Designing an antibody Fv against YmgB/AriR

The target is the biofilm development protein YmgB/AriR from Morganellaceae, possibly a single domain of it. The site is a helical surface mixing charged, polar and hydrophobic side chains.

Target sequence: MIQDSGQEKMLKQIEIETAAFNRIIHSILKVLTEEQRERIYHNLETISLTLVRDMKDDSDNKLYNREQTIREHALRLLSHESNE

Starting Fv: VH: EVKLHQSGAELVNPGASVKISCKAPGYNFASLIIEWVKQRPGHGLEWIGEIKTFIGKTNYNEKFKDKATFTADTSSNTAYMQLSSLTSDDSAVYYCAKLLLVYWGQGTTVTVSS VL: DIELTQSPSSMYASLGERVTITCKASQDIDIYLNWFQQKPGKSPKTLIYHTKNLFDGVPSRFSGSGSGQDYSLIISSLEFEDMGIYYCLQTYTFPYTFGGGTKLELK

A model of the two together, with the target as the first chain:
């Protein structure tokens, strides 16, 4: 299939973009005060409240489970103290 | 749907300690921020503090810093609050809650005998 | 600590009446004000979070408004099951704090 090299290139691009975002996020987190960091946790709680309200018709829990996985990764990034 | 289930009522002697549990069965406990609240009869509600279960980070109301200790056990999906050096002022209903105090447990009544 | 002052502390109202309960914060709390109801022997039941967002399963006769330091809970047409104690709560900053409550009784 001629699509195999296109899929590999797309996966590589996603990995590069994700790494760039992670570096930006960790750089931002290093300059935040404790109060600012707590406000980000509060914002993540607010997002979860909004999603729970908007997904109550999700009978298979597929959207809910996906959003909870995203939340777990976001919390890991936020709580990670990267090396200097 | 997330339901918080708290341990049962406690009758304890002054000077003792008590440990209240808050269980979140069947869900992603490792992503929860659990709040703890005290309610005395005829008194208002007081926020005791919170624990971020997945990293164990706590934030205490200064008023309760020397009274309450929060822990979490991710293997059992349970958060705990220990109250120490109990006096009659500690007789209250204690709640756990999550999502900025939008979802509440059923409460645990602690009675400190005289 | 942010103080929340609820008014009135208690009131009597008739079925079908419009009821307004207010909560004043000692400083600006943005929009981070929740309302909940508590009946005797029961745990709190959230009505509204973040000023105006109606919580799931709460009747549309409940609404909230406000900003800054001044917030209101409105029951457009009082029903029998609305009797109980109403509290406001701020989650703007630690320590999170509660209003003193408003007891709503049937006239």
């Amino acid at each position: 299939m001629i699509q195999d090299s296109g899929q590999e290139k797309m996966l590589k691009q996603i990995e590069i973009e994700t790494a760039a975002f992670n570096r930006i996020i960790h750089s931002i987190l290093k300059v935040l005060t404790e109060e600012q960091r707590e406000r980000i946790y509060h914002n993540l709680e607010t997002i979860s409240l909004t999603l729970v309200r908007d997904m109550k018709d999700d009978s298979d829990n597929k959207l809910y489970n996906r959003e909870q996985t995203i939340r777990e990764h976001a919390l890991r990034l936020l709580s990670h103290e990267s090396n200097e | 749907e997330v339901k918080l289930h708290q341990s049962g009522a406690e009758l304890v002697n002054p000077g003792a300690s008590v440990k209240i549990s808050c269980k979140a069965p069947g869900y992603n406990f490792a992503s929860l921020i659990i709040e703890w609240v005290k309610q005395r009869p005829g008194h208002g509600l007081e926020w005791i503090g919170e624990i971020k279960t997945f990293i164990g980070k706590t934030n205490y109301n200064e008023k309760f810093k020397d009274k309450a200790t929060f822990t979490a056990d991710t293997s059992s999906n349970t958060a705990y609050m220990q109250l120490s050096s109990l006096t009659s002022d500690d007789s209250a209903v204690y709640y756990c809650a999550k999502l900025l105090l939008v979802y509440w447990g059923q409460g645990t009544t602690v009675t400190v005998s005289s | 600590d942010i103080e929340l002052t609820q008014s009135p502390s208690s009131m009597y109202a008739s079925l079908g009446e419009r009821v307004t309960i207010t909560c004043k914060a000692s400083q600006d709390i943005d929009i981070y004000l929740n309302w909940f109801q508590q009946k005797p022997g029961k745990s709190p039941k959230t009505l509204i979070y973040h000023t105006k967002n109606l919580f799931d399963g709460v009747p549309s006769r409940f609404s909230g408004s406000g900003s800054g330091q001044d917030y209101s809970l409105i029951i457009s047409s009082l029903e029998f099951e609305d009797m109980g104690i109403y509290y406001c709560l701020q989650t703007y900053t630690f320590p999170y704090t509660f209003g003193g409550g408003t007891k709503l009784e049937l006239k």

Binder residues carry H: (heavy chain) or L: (light chain), and unprefixed residues belong to the target. Numbering is sequential along each chain rather than following an antibody scheme. All structures and binding effects here are model predictions, not experimental findings. Each step mutates the best design so far, called the parent, which stays unchanged unless a variant improves on it.

1. What happens with histidine in place of H:Ile33 and valine in place of L:Tyr92? The predicted loss is large. In the parent, the isoleucine rests against Glu45, while the tyrosine lies along Arg39 and hydrogen-bonds to it through its backbone. The variant has no reliable pose, and either mutation could be responsible.

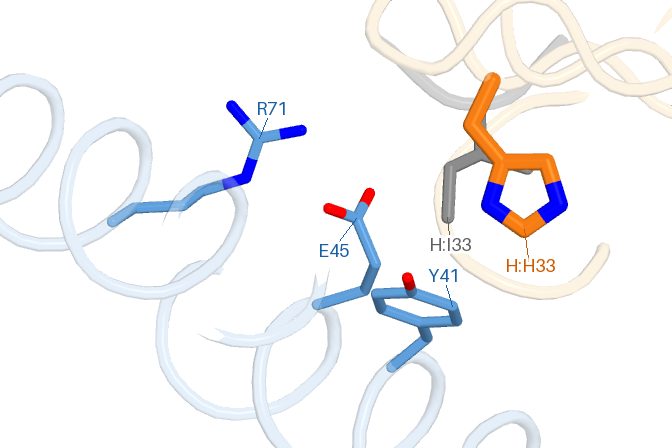
Histidine in place of H:Ile33 near Tyr41, Glu45 and Arg71, with the old side chain gray, the new one orange and target residues blue. In every panel, a dashed line is a polar contact in that particular model; a bond that most other predictions lack is treated as absent in the text.

2. How does the design fare with tyrosine in place of H:Lys52 and isoleucine in place of L:Tyr49? It is far inferior by the score and cannot be placed confidently. The lysine pairs with Glu38 and touches Tyr41; the framework tyrosine meets Leu49 and hydrogen-bonds to Arg53. Neither replacement can reproduce those polar links, a plausible cause.

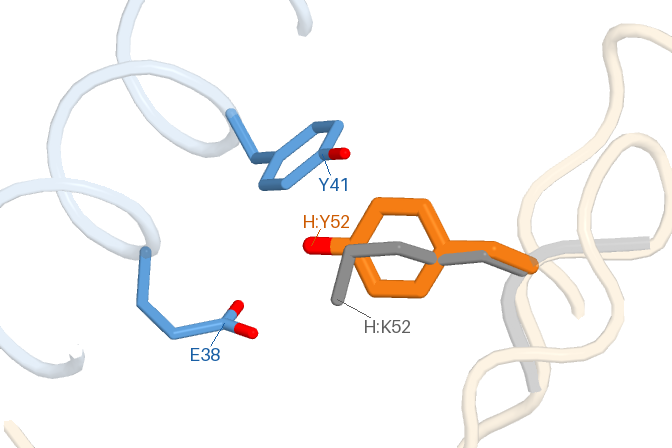
Tyrosine in place of H:Lys52, overlaid on the parent's pose beside Glu38 and Tyr41.

3. What follows from proline in place of H:Leu99 and tryptophan in place of L:Leu54? The modelled interaction gets much weaker, leaving no dependable pose. The parent's leucines contact Leu49 and graze Arg53, respectively. Proline may distort CDR-H3, or tryptophan may crowd CDR-L2.

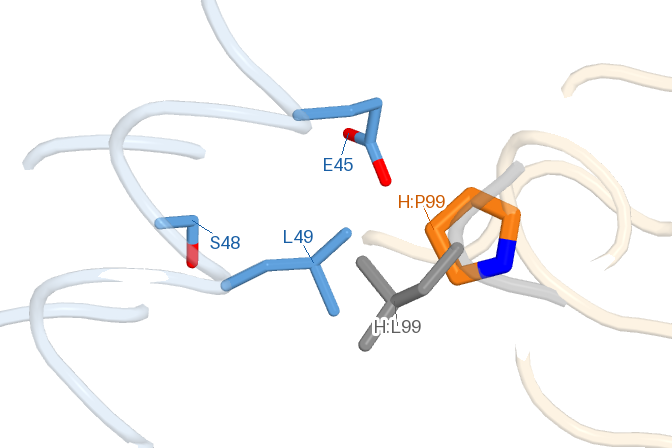
Proline in place of H:Leu99, with Glu45, Ser48 and Leu49.

4. What does glutamine in place of H:Ile55 do? It brings a large predicted loss. Isoleucine sits against Ser79, whereas the variant finds no convincing placement. This lone mutation suggests that a branched, nonpolar side chain suits the spot better than a flexible amide.

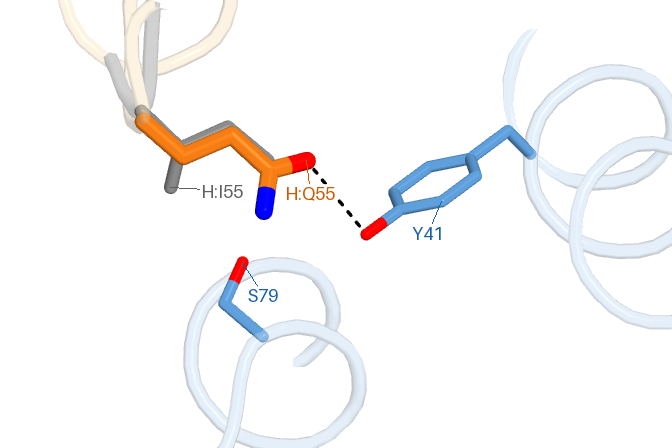
Glutamine in place of H:Ile55, with Tyr41 and Ser79.

5. What comes of tryptophan in place of H:Leu32 and glutamine in place of H:Leu99? The variant is superior by the score and becomes the parent. Tryptophan reaches Arg71, where leucine had no steady partner. Glutamine keeps the Leu49 contact and adds a hydrogen bond to Glu45. H:Phe29 settles against Asn65, Gln68 and Glu72, while H:Tyr27 leaves Gln68, H:Ile33 leaves Glu45 and H:Asn59 loses its bond to Glu38. Either mutation, or both, could drive the gain.

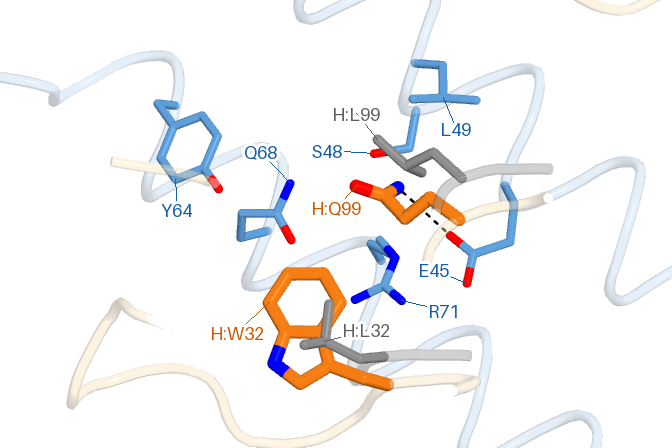
Tryptophan in place of H:Leu32 and glutamine in place of H:Leu99, with Glu45, Leu49 and Arg71.

6. What results from tryptophan in place of H:Phe54 and asparagine in place of L:Phe94? A large predicted loss results, with no trustworthy pose. H:Phe54 lies against Tyr41 and Leu75, and L:Phe94 against Glu38. Enlarging the first ring or removing the second may spoil the fit.

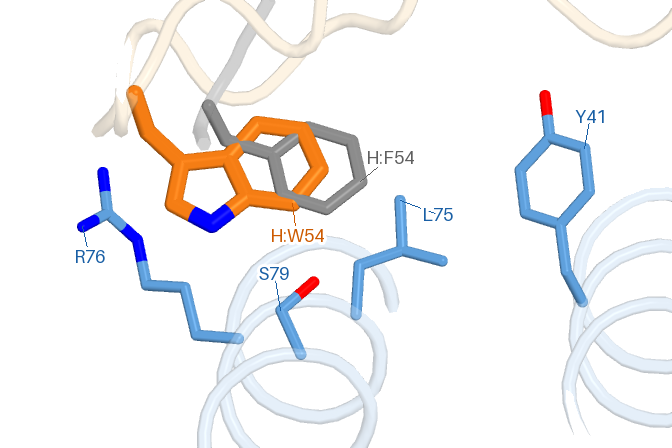
Tryptophan in place of H:Phe54, with Tyr41, Leu75, Arg76 and Ser79.

7. How do valine in place of H:Phe29 and arginine in place of L:Tyr96 affect the design? The modelled interaction becomes far weaker. Valine only brushes Glu72, where phenylalanine also covered Asn65 and Gln68, and neighbouring backbone hydrogen bonds to Arg71 and Glu72 vanish. Arginine trades tyrosine's hydrogen bond to His42 for a salt bridge with Glu38, apparently too little compensation.

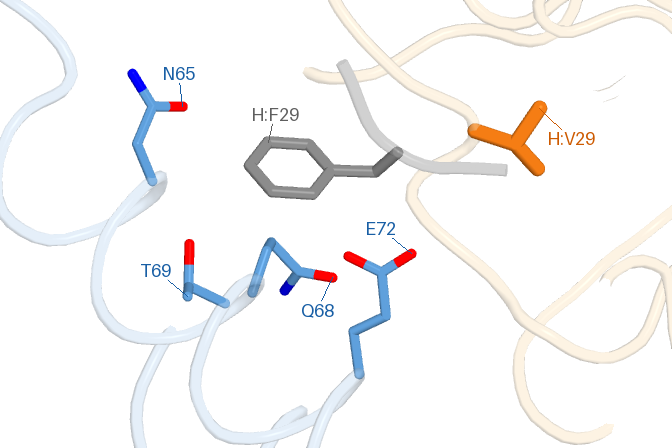
Valine in place of H:Phe29, with Asn65, Gln68, Thr69 and Glu72.

8. What about serine in place of H:Phe29? This variant is inferior by the score. Serine hydrogen-bonds to Glu72 but no longer reaches Asn65 or Gln68. The ring's broad coverage of the helix seems worth more than the added bond.

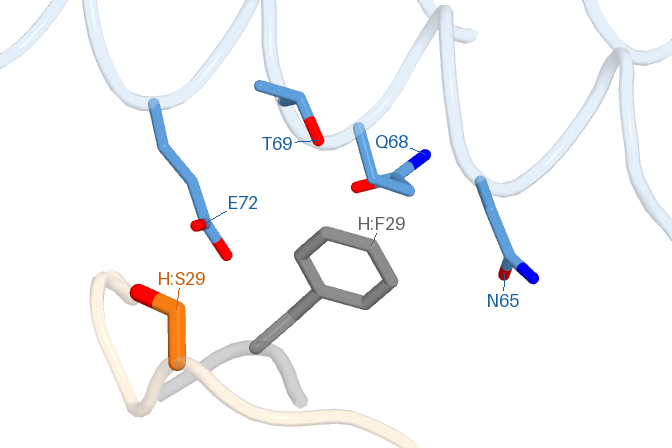
Serine in place of H:Phe29, with Asn65, Gln68, Thr69 and Glu72.

9. Where do tyrosine in place of H:Phe54 and phenylalanine in place of L:Tyr49 lead? They lead to a large predicted loss and an uncertain pose. One mutation adds a hydroxyl to the ring beside Tyr41 and Leu75. The other removes the hydroxyl with which L:Tyr49, lying against Thr46 and Leu49, now bonds to Thr50. Their effects cannot be separated.

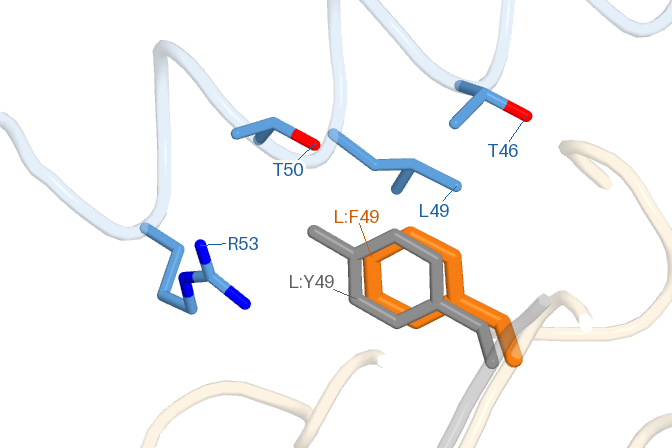
Phenylalanine in place of L:Tyr49, with Thr46, Leu49, Thr50 and Arg53.

10. What is the effect of threonine in place of H:Ala30 and alanine in place of H:Ser31? The modelled interaction gets stronger, and both mutations carry forward. The pair keeps its backbone hydrogen bonds to Arg71 and Glu72, although serine's side-chain bond to Glu72 goes. Elsewhere, L:His50 gains a bond to Thr46. These contacts do not clearly explain the gain, but the serine hydroxyl appears dispensable.

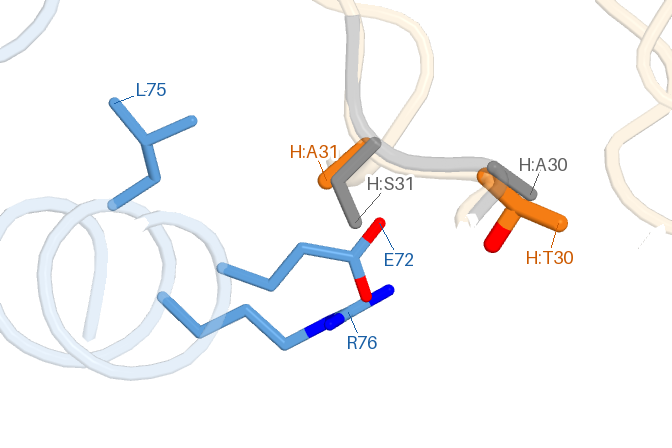
Threonine in place of H:Ala30 and alanine in place of H:Ser31, with Glu72, Leu75 and Arg76.

11. How does leucine in place of H:Val102 compare? It gives a predicted loss. Both residues touch Leu49, but H:Leu100 slips off Thr46. The longer side chain may nudge the loop, though the contacts leave the cause unclear.

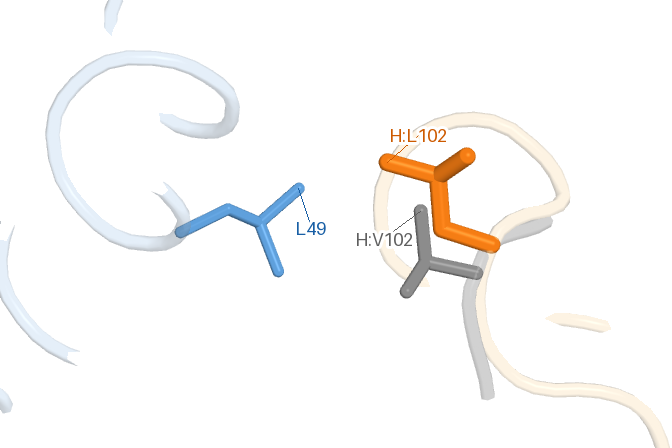
Leucine in place of H:Val102, with Leu49.

12. What happens with tyrosine in place of H:Trp32 and tryptophan in place of L:Asn53? The modelled interaction weakens. The smaller ring at H:32 only skims Arg71, while the new tryptophan leans on Arg53, which asparagine scarcely reached. H:Thr30 gains hydrogen bonds to Glu72 and Arg76, but L:Tyr49 loses one to Thr50. Reduced cover over Arg71 is one possible cause.

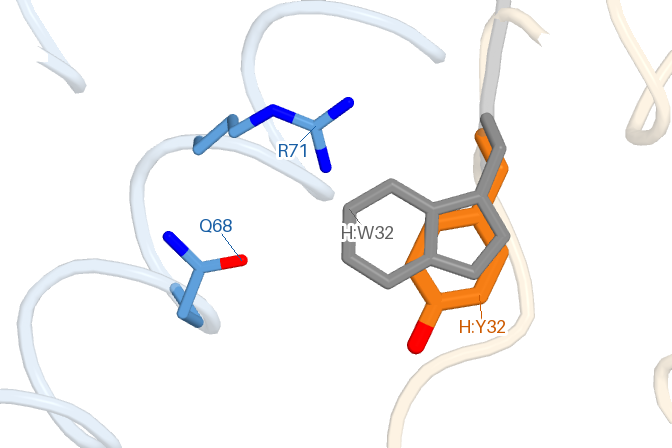
Tyrosine in place of H:Trp32, with Gln68 and Arg71.

13. What do valine in place of H:Ile33 and threonine in place of H:Phe54 produce? The variant is far inferior by the score. Valine preserves isoleucine's contact with Tyr41, but threonine loses hold of both Tyr41 and Leu75. H:Trp32 leaves Arg71 for that patch, and H:Ala31 parts from Glu72. The missing ring probably prompts this rearrangement, though it is not tested alone.

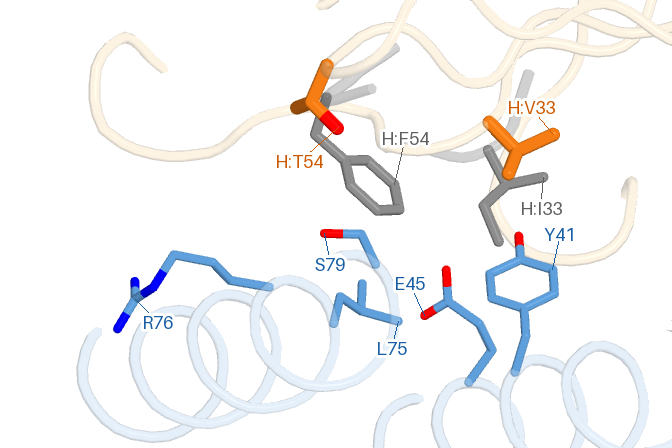
Valine in place of H:Ile33 and threonine in place of H:Phe54, with Tyr41, Glu45 and Leu75.

14. What does arginine in place of H:Asn59 bring? The score is essentially unchanged, so the parent stays. Asparagine hardly meets Glu34 and Glu38, whereas arginine forms a salt bridge with Glu34. H:Lys57 already pairs with that glutamate, which may make another positive charge redundant.

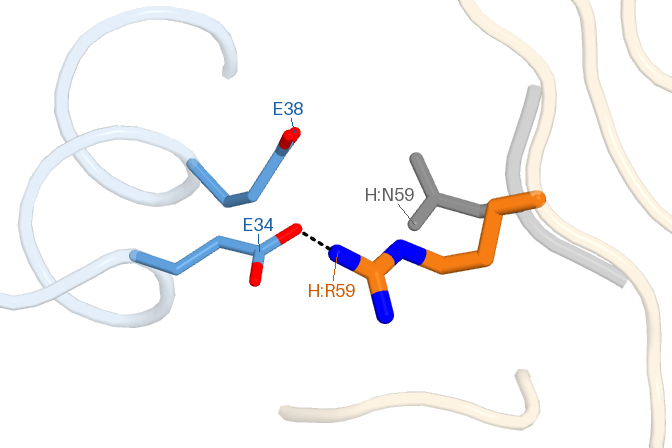
Arginine in place of H:Asn59, with Glu34 and Glu38.

15. How does the design respond to proline in place of H:Tyr103 and phenylalanine in place of L:Tyr49? The predicted loss is large. Proline gives up tyrosine's contact with Leu49. Phenylalanine touches Thr46 and Leu49 but cannot hydrogen-bond to Thr50. H:Lys98 pairs with Glu45 while approaching the like-charged Arg71, and H:Phe29 loses its partners. The interface seems to shift broadly, and either mutation could be the trigger.

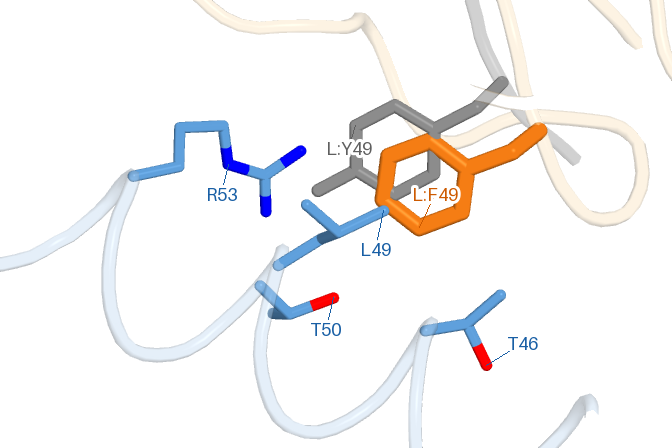
Phenylalanine in place of L:Tyr49, with Thr46, Leu49, Thr50 and Arg53.

16. What follows from leucine in place of H:Gln99, restoring the starting residue? The modelled interaction gets much weaker. Leucine cannot hydrogen-bond to Glu45 and only grazes it, Leu49 and Arg71. This reversal isolates glutamine's value in the current parent, probably because its amide satisfies the glutamate while its stem lies against Leu49.

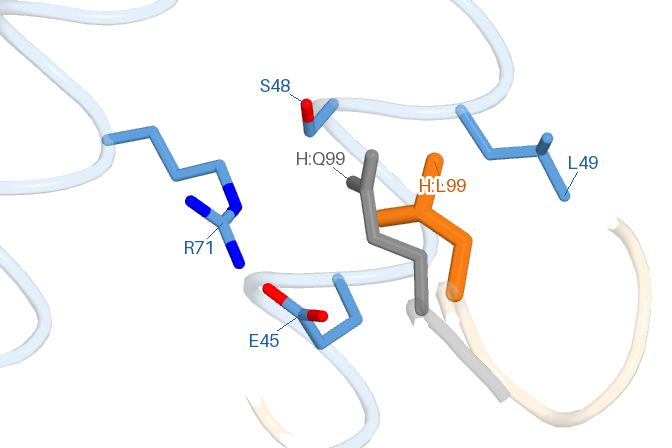
Leucine in place of H:Gln99, with Glu45, Ser48, Leu49 and Arg71.

17. What comes of isoleucine in place of H:Leu100 and tryptophan in place of L:Tyr49? The score stays about level, and neither is adopted. Isoleucine retains His42 and Glu45 but loses Thr46. Tryptophan gives up the hydrogen bonds to Thr50, yet spreads over Leu49, Thr50 and Arg53. Those bonds thus seem replaceable, perhaps by a wider ring.

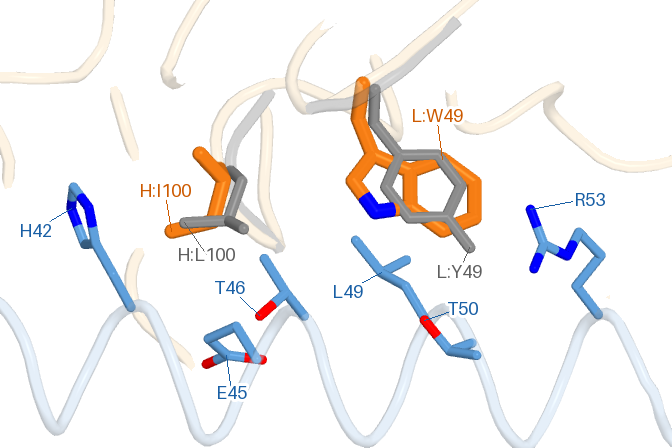
Isoleucine in place of H:Leu100 and tryptophan in place of L:Tyr49, with His42, Glu45, Leu49, Thr50 and Arg53.

18. What does serine in place of L:Tyr32 do? It yields a predicted gain and is kept. Tyrosine merely rests against Arg39, whereas serine hydrogen-bonds to it. Arg39 also gains a salt bridge with L:Asp30 and a hydrogen bond to the backbone of L:Thr91. Removing the ring plausibly admits the arginine to this polar cluster, outweighing the loss of the H:Leu100 contact and L:His50 hydrogen bond with Thr46.

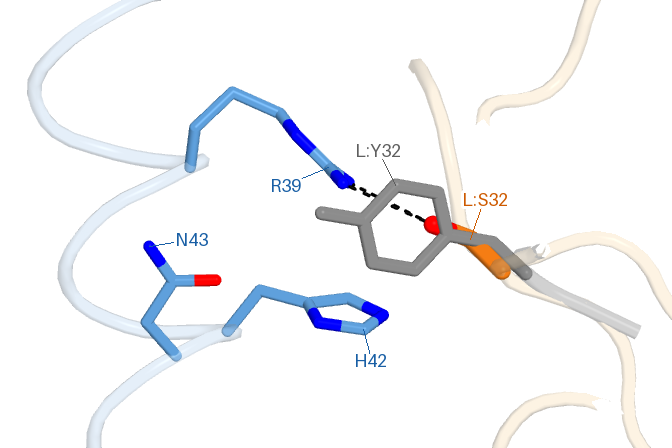
Serine in place of L:Tyr32, with Arg39, His42 and Asn43.

The best design comes from step 18 and combines H:Thr30, H:Ala31, H:Trp32, H:Gln99 and L:Ser32. It is far superior to the start by the score, and its predicted interface is confident.

Final Fv: VH: EVKLHQSGAELVNPGASVKISCKAPGYNFTAWIIEWVKQRPGHGLEWIGEIKTFIGKTNYNEKFKDKATFTADTSSNTAYMQLSSLTSDDSAVYYCAKQLLVYWGQGTTVTVSS VL: DIELTQSPSSMYASLGERVTITCKASQDIDISLNWFQQKPGKSPKTLIYHTKNLFDGVPSRFSGSGSGQDYSLIISSLEFEDMGIYYCLQTYTFPYTFGGGTKLELK

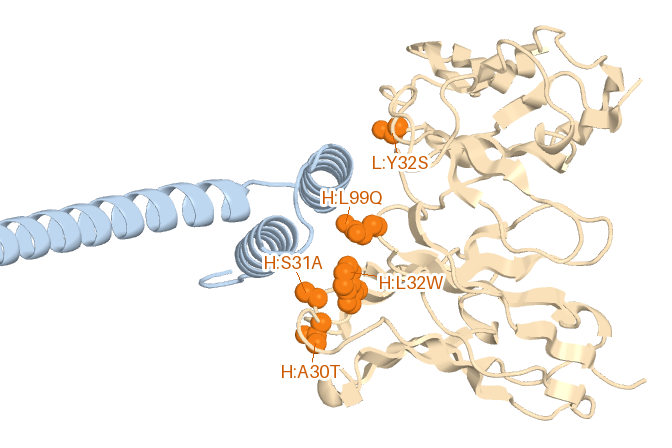
The final complex, with the target pale blue, the binder pale orange and side chains that differ from the start as orange spheres.

What does this target want from a binder? The predictions most directly favor glutamine at H:99 for Glu45 and Leu49, a small polar residue at L:32 for Arg39, phenylalanine at H:29 across Asn65, Gln68 and Glu72, and a nonpolar side chain at H:55 by Ser79. Paired mutations lend weaker support to tryptophan at H:32 against Arg71, phenylalanine at H:54 against Tyr41 and Leu75, and tyrosine or tryptophan at L:49 over Leu49 and Thr50. The modelled interface also rests on backbone bonds from H:30 and H:31 to the helix bearing Arg71 and Glu72, and on lysines at H:52 and H:57 facing Glu38 and Glu34.

The predictions argue against shrinking H:Phe29, enlarging H:Val102, or placing leucine at H:99 or glutamine at H:55. More tentatively, they disfavor proline in CDR-H3. An extra salt bridge toward Glu34 offers no clear predicted benefit.